User: The target is a ketosteroid isomerase-like protein from Paraliobacillus.

Target sequence: MDKHIFFQQFNEALMKGDLSFILASVTDDVSWTMIGNDVIEGKDKLANVLGSMDHTMEYNVKLDHIIIQDLEAAVNGTIEVTTSLNELKTYGFCDIYLLNNKVDGKIKEIKSYVIQQ

Starting nanobody, numbered sequentially: QVQLVESGGGLVQAGDSLRVSCAGSGFTFSLFPLGWFRQAPGKEREFVASINRRGTTFYADSVRGRFTISRDNAESMMYLQMNSLKPEDTAVYYCAARDYDFFWGGGDQFYDYWGQGTQVTVSS

Folding the sequences together gives this model.
Amino acid sequence: MDKHIFFQQFNEALMKGDLSFILASVTDDVSWTMIGNDVIEGKDKLANVLGSMDHTMEYNVKLDHIIIQDLEAAVNGTIEVTTSLNELKTYGFCDIYLLNNKVDGKIKEIKSYVIQQ
Amino acid sequence: QVQLVESGGGLVQAGDSLRVSCAGSGFTFSLFPLGWFRQAPGKEREFVASINRRGTTFYADSVRGRFTISRDNAESMMYLQMNSLKPEDTAVYYCAARDYDFFWGGGDQFYDYWGQGTQVTVSS
Repeated sequence: MDKHIFFQQFNEALMKGDLSFILASVTDDVSWTMIGNDVIEGKDKLANVLGSMDHTMEYNVKLDHIIIQDLEAAVNGTIEVTTSLNELKTYGFCDIYLLNNKVDGKIKEIKSYVIQQ
Repeated sequence: QVQLVESGGGLVQAGDSLRVSCAGSGFTFSLFPLGWFRQAPGKEREFVASINRRGTTFYADSVRGRFTISRDNAESMMYLQMNSLKPEDTAVYYCAARDYDFFWGGGDQFYDYWGQGTQVTVSS
């Protein structure tokens, strides 16, 4: 699969809660850091966390850039969420990915930077 | 206006149990993901537990198996049952709410509404 298309699909899977695609796309020892906050270590914990999230919220995500070099990728964009109080909240984000292999690469690390605008 | 008020803190001995409560008002309680945080003197506020709109719970590793978060949407109440308390559980406990559930993580940056806190002190 083209890596550009893979990162588009992975981010769509995150937004939709497509756990099957997400878990197939990461290593068993995957690490996901929300910078300044928390870390998910391991595929089992990732499955538990993502599987419990409520994906019924209305949101709009725009990917601005997908930059790929060797085993690394950066994906940035904006997220707009319409809250339960009908407030619009906008976030800028940048996610840094590390793949485990060039040929049949799975995501080994994600570092997420999220700032409310 | 969204309001959150904690109660039920106090002084207990190590090994004891204690339940703290959070009363919500000024919003539709059932629509909000909720959480408990705590802050010991001189330390950063840290995540304890959360419960989403569908009742799914998450716990910090330090409290897993000892603490239980729950919610009563009909009474607009959230609870934290704390069992097998340790001196390191000593902190001000805060209830928190957010009006969306898009981001995972125990980051306090994702919670918009906060109570004033209730003190829990665990002596050895």

All structures and binding changes here are computed predictions, not measurements.

Tell me plainly whether editing the binder's Arg53 to Asp, Asp99 to Tyr, Phe110 to Gly and Asp112 to Leu helps or harms predicted binding.

Model: It harms it greatly, and no reliable pose emerges. In the parent, CDR2's Arg53 and CDR3's Asp112 form salt bridges with target Asp54 and Lys89. Asp99 hydrogen-bonds to target Thr83, and Phe110 rests on target Val114. Broken charge pairing may contribute, but no edit is isolated.

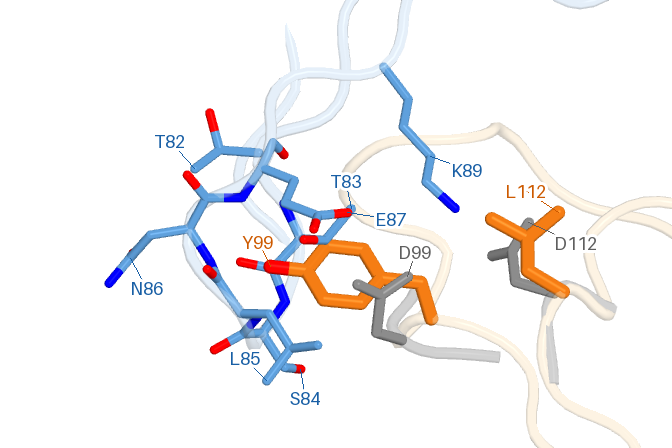
Asp99 to Tyr and Asp112 to Leu overlaid on the parent's pose near Thr83 and Lys89, with old side chains gray, new ones orange and target residues blue. Each close-up shows one of several predicted models, with close polar atoms joined by dashes; the discussion ignores those that don't recur across predictions.

User: Predicted gain, loss or no change from Arg54 to Trp, Tyr100 to Leu, Gly107 to Ser and Phe110 to Met?

Model: Loss, with an uncertain pose. CDR3's Tyr100 normally lies against target Met57, Val81, Thr83 and Lys89 and hydrogen-bonds to Tyr91. Leucine cannot make that bond, though the other edits may matter too.

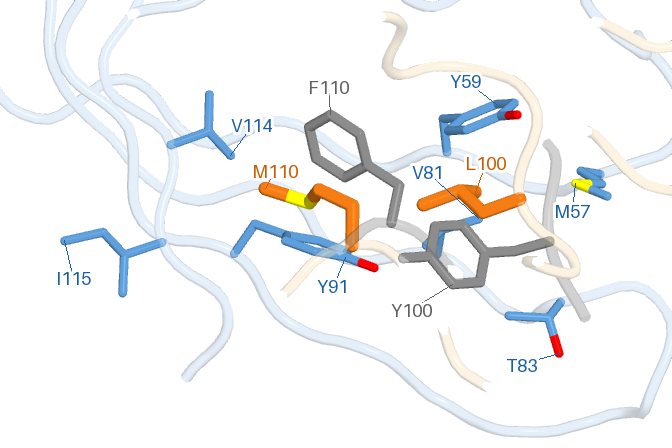
Tyr100 to Leu and Phe110 to Met near target Val81, Tyr91 and Val114.

User: Do Phe32 to Glu, Asp108 to Glu and Phe110 to Val reduce the predicted hold?

Model: Yes, and the pose is again unresolved. CDR1's Phe32 and CDR3's Asp108 only graze the target in the parent. Shrinking Phe110 could cost contact with target Val114, but the cause is unclear.

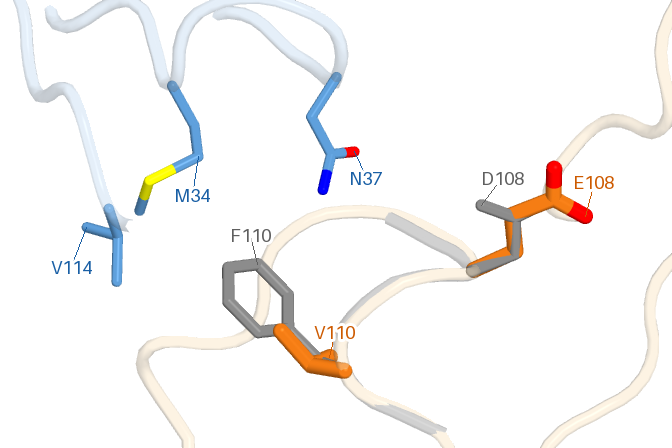
Phe110 to Val and Asp108 to Glu overlaid on the parent's pose near target Val114 and Asn37.

User: Would swapping the parent for a design with Trp104 to Phe and Gly105 to Pro be an improvement?

Model: Yes, a predicted improvement, so this becomes the parent. Phe104 in CDR3 keeps the hydrophobic contacts with target Trp32, Met34, Ile40, Val49 and Met53, dropping only Asp38. Pro105 brushes the target lightly. The smaller ring may fit better, or proline may steady the loop.

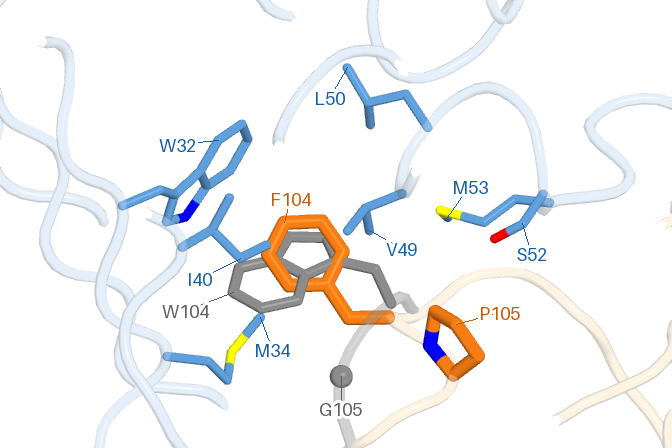
Trp104 to Phe and Gly105 to Pro near target Trp32, Met34 and Val49.

User: Does Phe103 to Leu help or harm?

Model: It harms predicted binding. This CDR3 ring lies on Ile79, Tyr91 and Val114 in the target's strands, whereas leucine merely skims target Met53. Leucine is also hydrophobic, so the ring's reach and flat face probably matter.

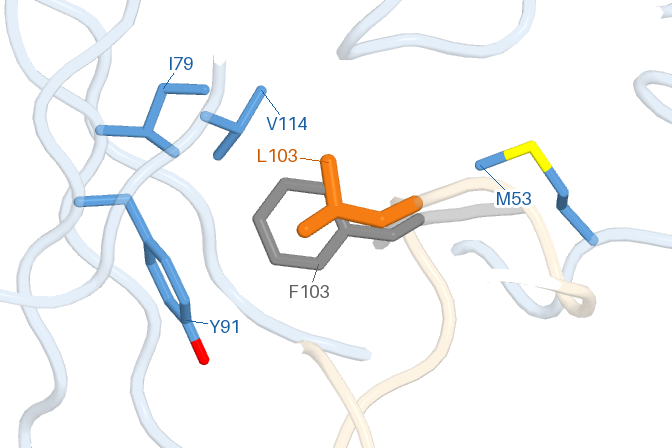
Phe103 to Leu near target Ile79, Tyr91 and Val114.

User: Gain, loss or no change from Asp101 to Asn?

Model: A predicted loss. Asp101 in CDR3 hydrogen-bonds to the backbone of target Asp54 and touches Met53. Asparagine bonds to the backbone of target Ser52 instead and leaves Met53. Its amide may suit this loop less well than a carboxylate does.

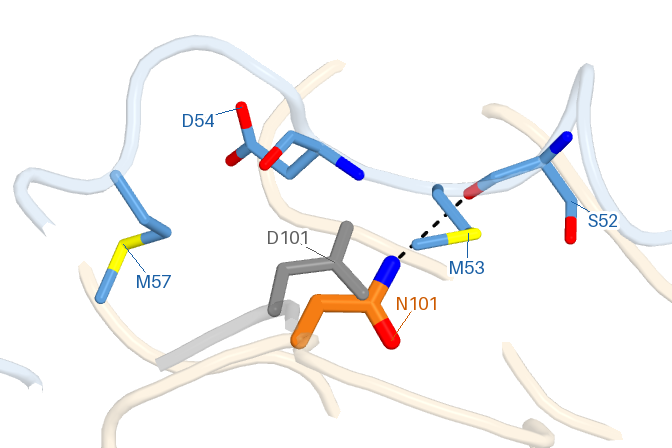
Asp101 to Asn near target Ser52, Met53 and Asp54.

User: Do Tyr100 to Arg, Asp101 to Asn, Phe104 to Leu and Pro105 to Ser weaken the hold?

Model: Yes, the predicted hold falls sharply, with no dependable pose. Asn101 is already unfavorable alone. The other edits remove two interface rings and a proline, and put a positive charge where Tyr100 meets target Lys89, plausibly compounding the loss.

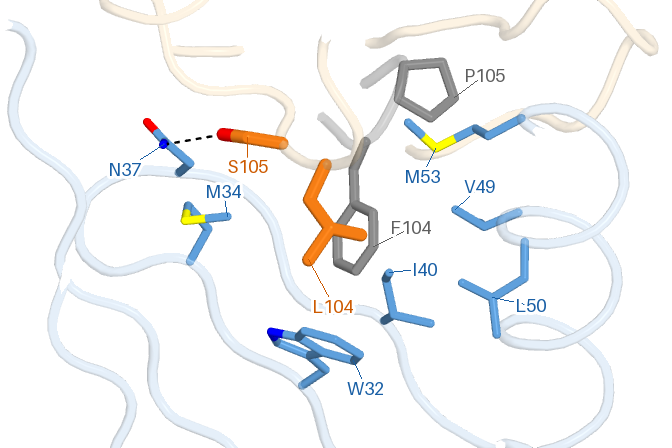
Phe104 to Leu and Pro105 to Ser near target Trp32, Met34 and Val49.

User: Would a design with Arg53 to Trp and Arg54 to Phe improve on the parent?

Model: No, it is a large predicted setback, and its placement is uncertain. Both CDR2 arginines form salt bridges with target Asp54 in the parent, and Arg53 also hydrogen-bonds to target Thr56. Neutral rings cannot balance that acid, a likely explanation.

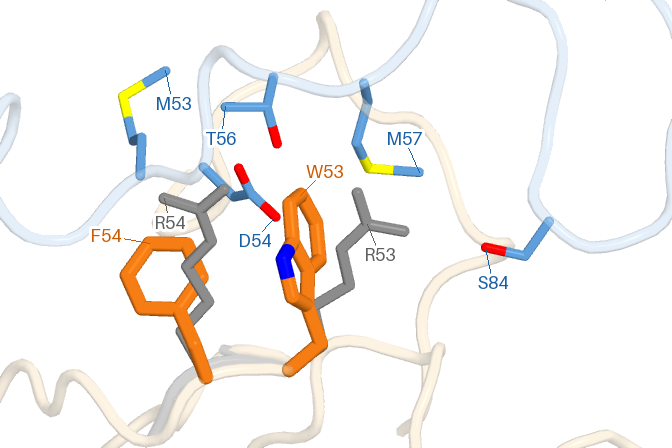
Arg53 to Trp and Arg54 to Phe overlaid on the parent's pose near target Asp54 and Thr56.

User: Do Gly106 to Ala, Gly107 to Arg and Asp112 to Asn help or harm?

Model: These CDR3 edits harm predicted binding. Arg107 gains a salt bridge with target Asp38, but Asn112 loses the one with Lys89, and Ala106 makes no lasting contact. The new pairing may not repay the old.

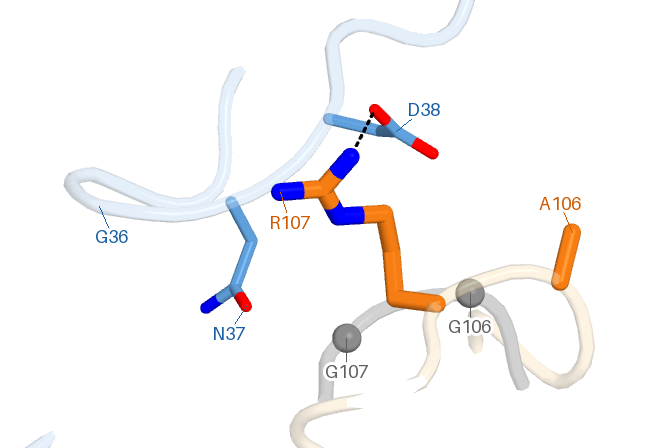
Gly107 to Arg and Gly106 to Ala near target Asn37 and Asp38.

User: Gain, loss or no change from Phe58 to Asn and Tyr100 to Val?

Model: Essentially no predicted change, so the parent stays. Asn58 in CDR2 gives up most contact with the target helix around Val49. Val100 loses the bond to target Tyr91 but touches Val81 and Thr83. Binder Phe102 now reaches Tyr91, perhaps compensating.

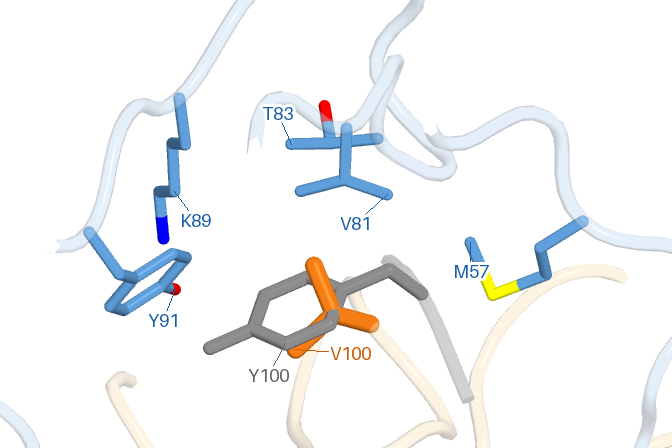
Tyr100 to Val near target Val81, Thr83 and Tyr91.

User: Do Pro33 to Asn, Asp99 to Pro and Gln109 to Arg reduce the hold?

Model: No, the predicted hold becomes firmer, and all three carry forward. Pro99 keeps the backbone bonds to target Ser84, losing the Thr83 hydrogen bond and Lys89 salt bridge but removing a like charge near Glu87. Arg109 in CDR3 trades a bond to target Asn37 for bonds to the backbone of Ile35 and Val114. CDR1's Asn33 just grazes target Met57. The credit cannot be divided.

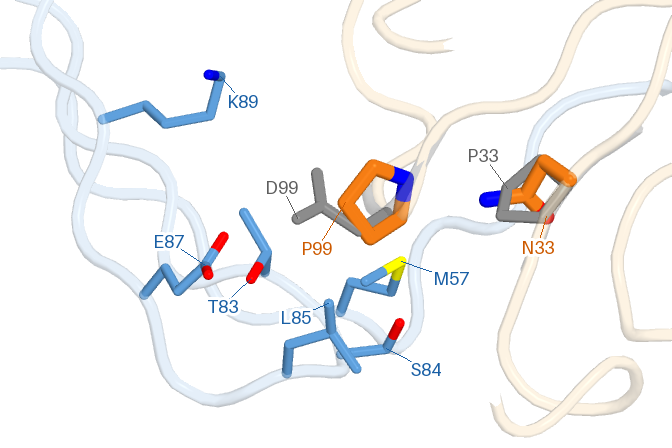
Asp99 to Pro and Pro33 to Asn near target Ser84, Glu87 and Met57.

User: Would swapping in Phe58 to Leu be an improvement?

Model: Yes, a predicted improvement, making this the parent. Both side chains touch Asn48, Val49 and Ser52 on the target helix, so the contacts don't explain the gain.

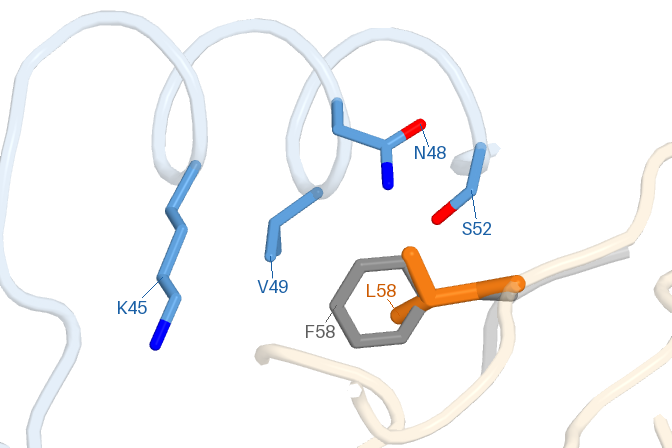
Phe58 to Leu near target Asn48, Val49 and Ser52.

User: Do Pro99 to Asp, Asp101 to Gly, Phe102 to Leu and Gly107 to Val help or harm?

Model: Together they help predicted binding and carry forward. Asp99 regains its bonds to target Thr83 and Lys89. Gly101 makes backbone hydrogen bonds with target Asp54 and Tyr59, perhaps because lacking a side chain lets it approach closely. Leu102 contacts target Met15, Tyr59 and Ile79, while Val107 reaches Met34 and Asn37. Binder Asn33 also gains a bond to target Asp54.

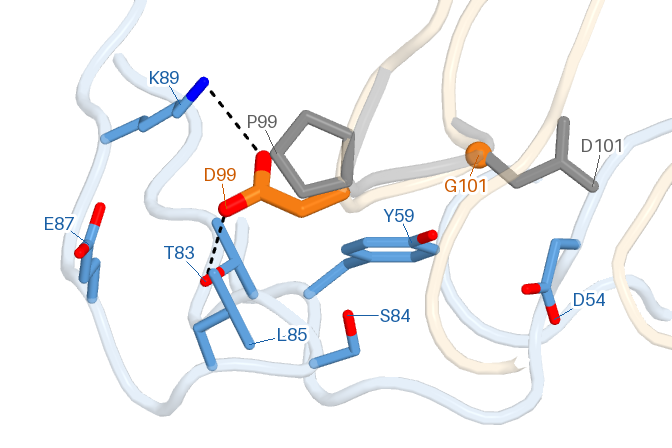
Pro99 to Asp and Asp101 to Gly near target Thr83, Lys89, Asp54 and Tyr59.

User: Gain, loss or no change from Phe104 to Val, Gly106 to Gln and Val107 to His?

Model: A large predicted loss. Val104 keeps target Met34 and Val49 but no longer reaches Trp32 or Ile40. Gln106 touches Val49, and His107 gives up Met34 while bonding to the backbone of target Gly36. These polar additions probably cannot replace the lost hydrophobic contact.

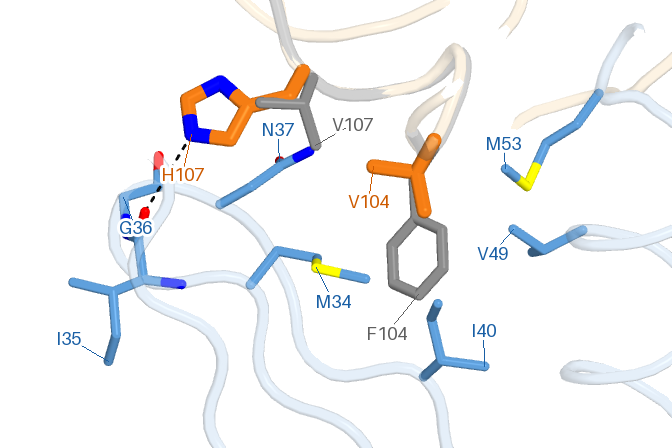
Phe104 to Val and Val107 to His near target Met34, Gly36 and Ile40.

User: Do Leu31 to Arg, Arg54 to Gly, Leu102 to Phe and Phe104 to Gly weaken the hold?

Model: Yes, the predicted hold drops steeply. Phe102 keeps leucine's contacts, CDR1's Arg31 retains the backbone bond to target Ser84, and Arg54 has little contact to lose in this parent. Gly104, however, vacates the patch around target Trp32, Met34 and Ile40, making it the likeliest cause.

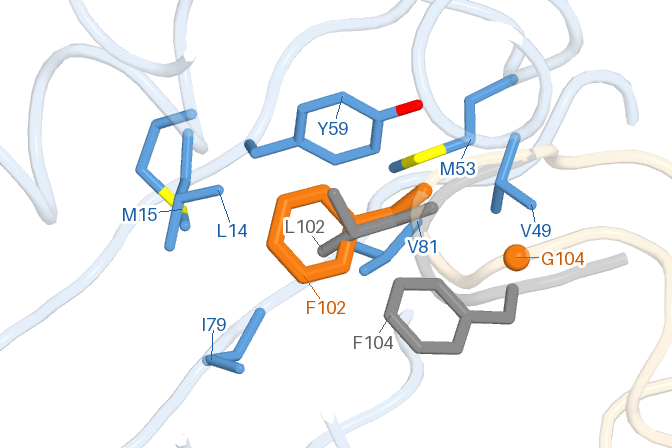
Leu102 to Phe and Phe104 to Gly near target Met15, Tyr59 and Val49.

User: Would a design with Arg54 to Lys and Gly101 to Thr improve on the parent?

Model: No, it is a major predicted setback. Lys54 stays peripheral. Thr101 still bonds to target Asp54 and Tyr59, but glycine's backbone bonds disappear, as does binder Asn33's bond to target Asp54. The branched side chain may disturb this network, though it is not tested alone.

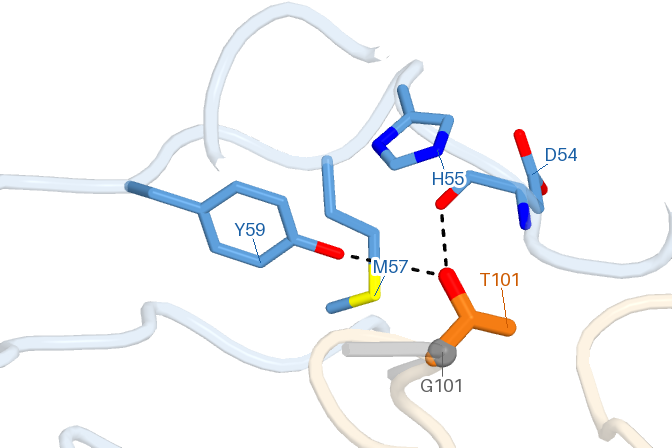
Gly101 to Thr near target Asp54 and Tyr59.

User: Which design is best overall, and what does this target want?

Model: The current parent, with a confidently modelled interface and far better predicted binding than the start. It carries Pro33 to Asn, Phe58 to Leu, Asp101 to Gly, Phe102 to Leu, Trp104 to Phe, Gly105 to Pro, Gly107 to Val and Gln109 to Arg.

Final sequence: QVQLVESGGGLVQAGDSLRVSCAGSGFTFSLFNLGWFRQAPGKEREFVASINRRGTTLYADSVRGRFTISRDNAESMMYLQMNSLKPEDTAVYYCAARDYGLFFPGVDRFYDYWGQGTQVTVSS

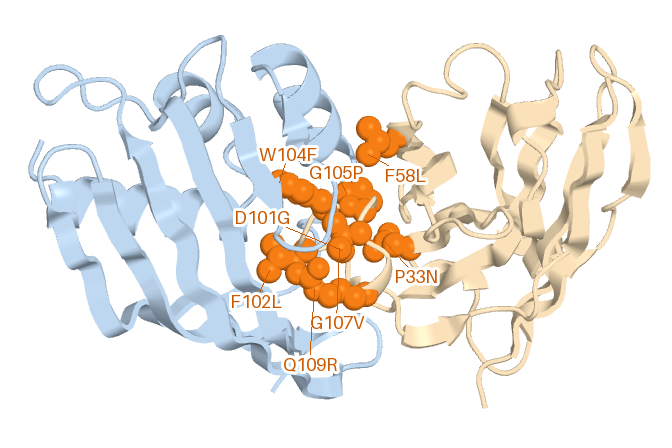
The final complex, with the target pale blue, the binder pale orange and side chains that differ from the start as orange spheres.

The predictions favor a hydrophobic CDR3 core: Phe103 against target Ile79, Tyr91 and Val114, and Phe104 against Trp32, Met34, Ile40 and Val49. Leu102, Val107 and Phe110 extend that surface, and leucine beats phenylalanine at binder position 58.

Around this core, they favor Arg53 and Asn33 facing target Asp54, Asp112 facing Lys89, Arg109 bonding to the target's backbone, and Gly101 beside target Asp54 and Tyr59. Binder position 99 bonds through its backbone to target Ser84 as either aspartate or proline. Most of these preferences rest on combined edits.

The predictions argue against leucine at binder position 103, small residues at 104, asparagine or probably threonine at 101, and removing the charges that pair with target Asp54 and Lys89.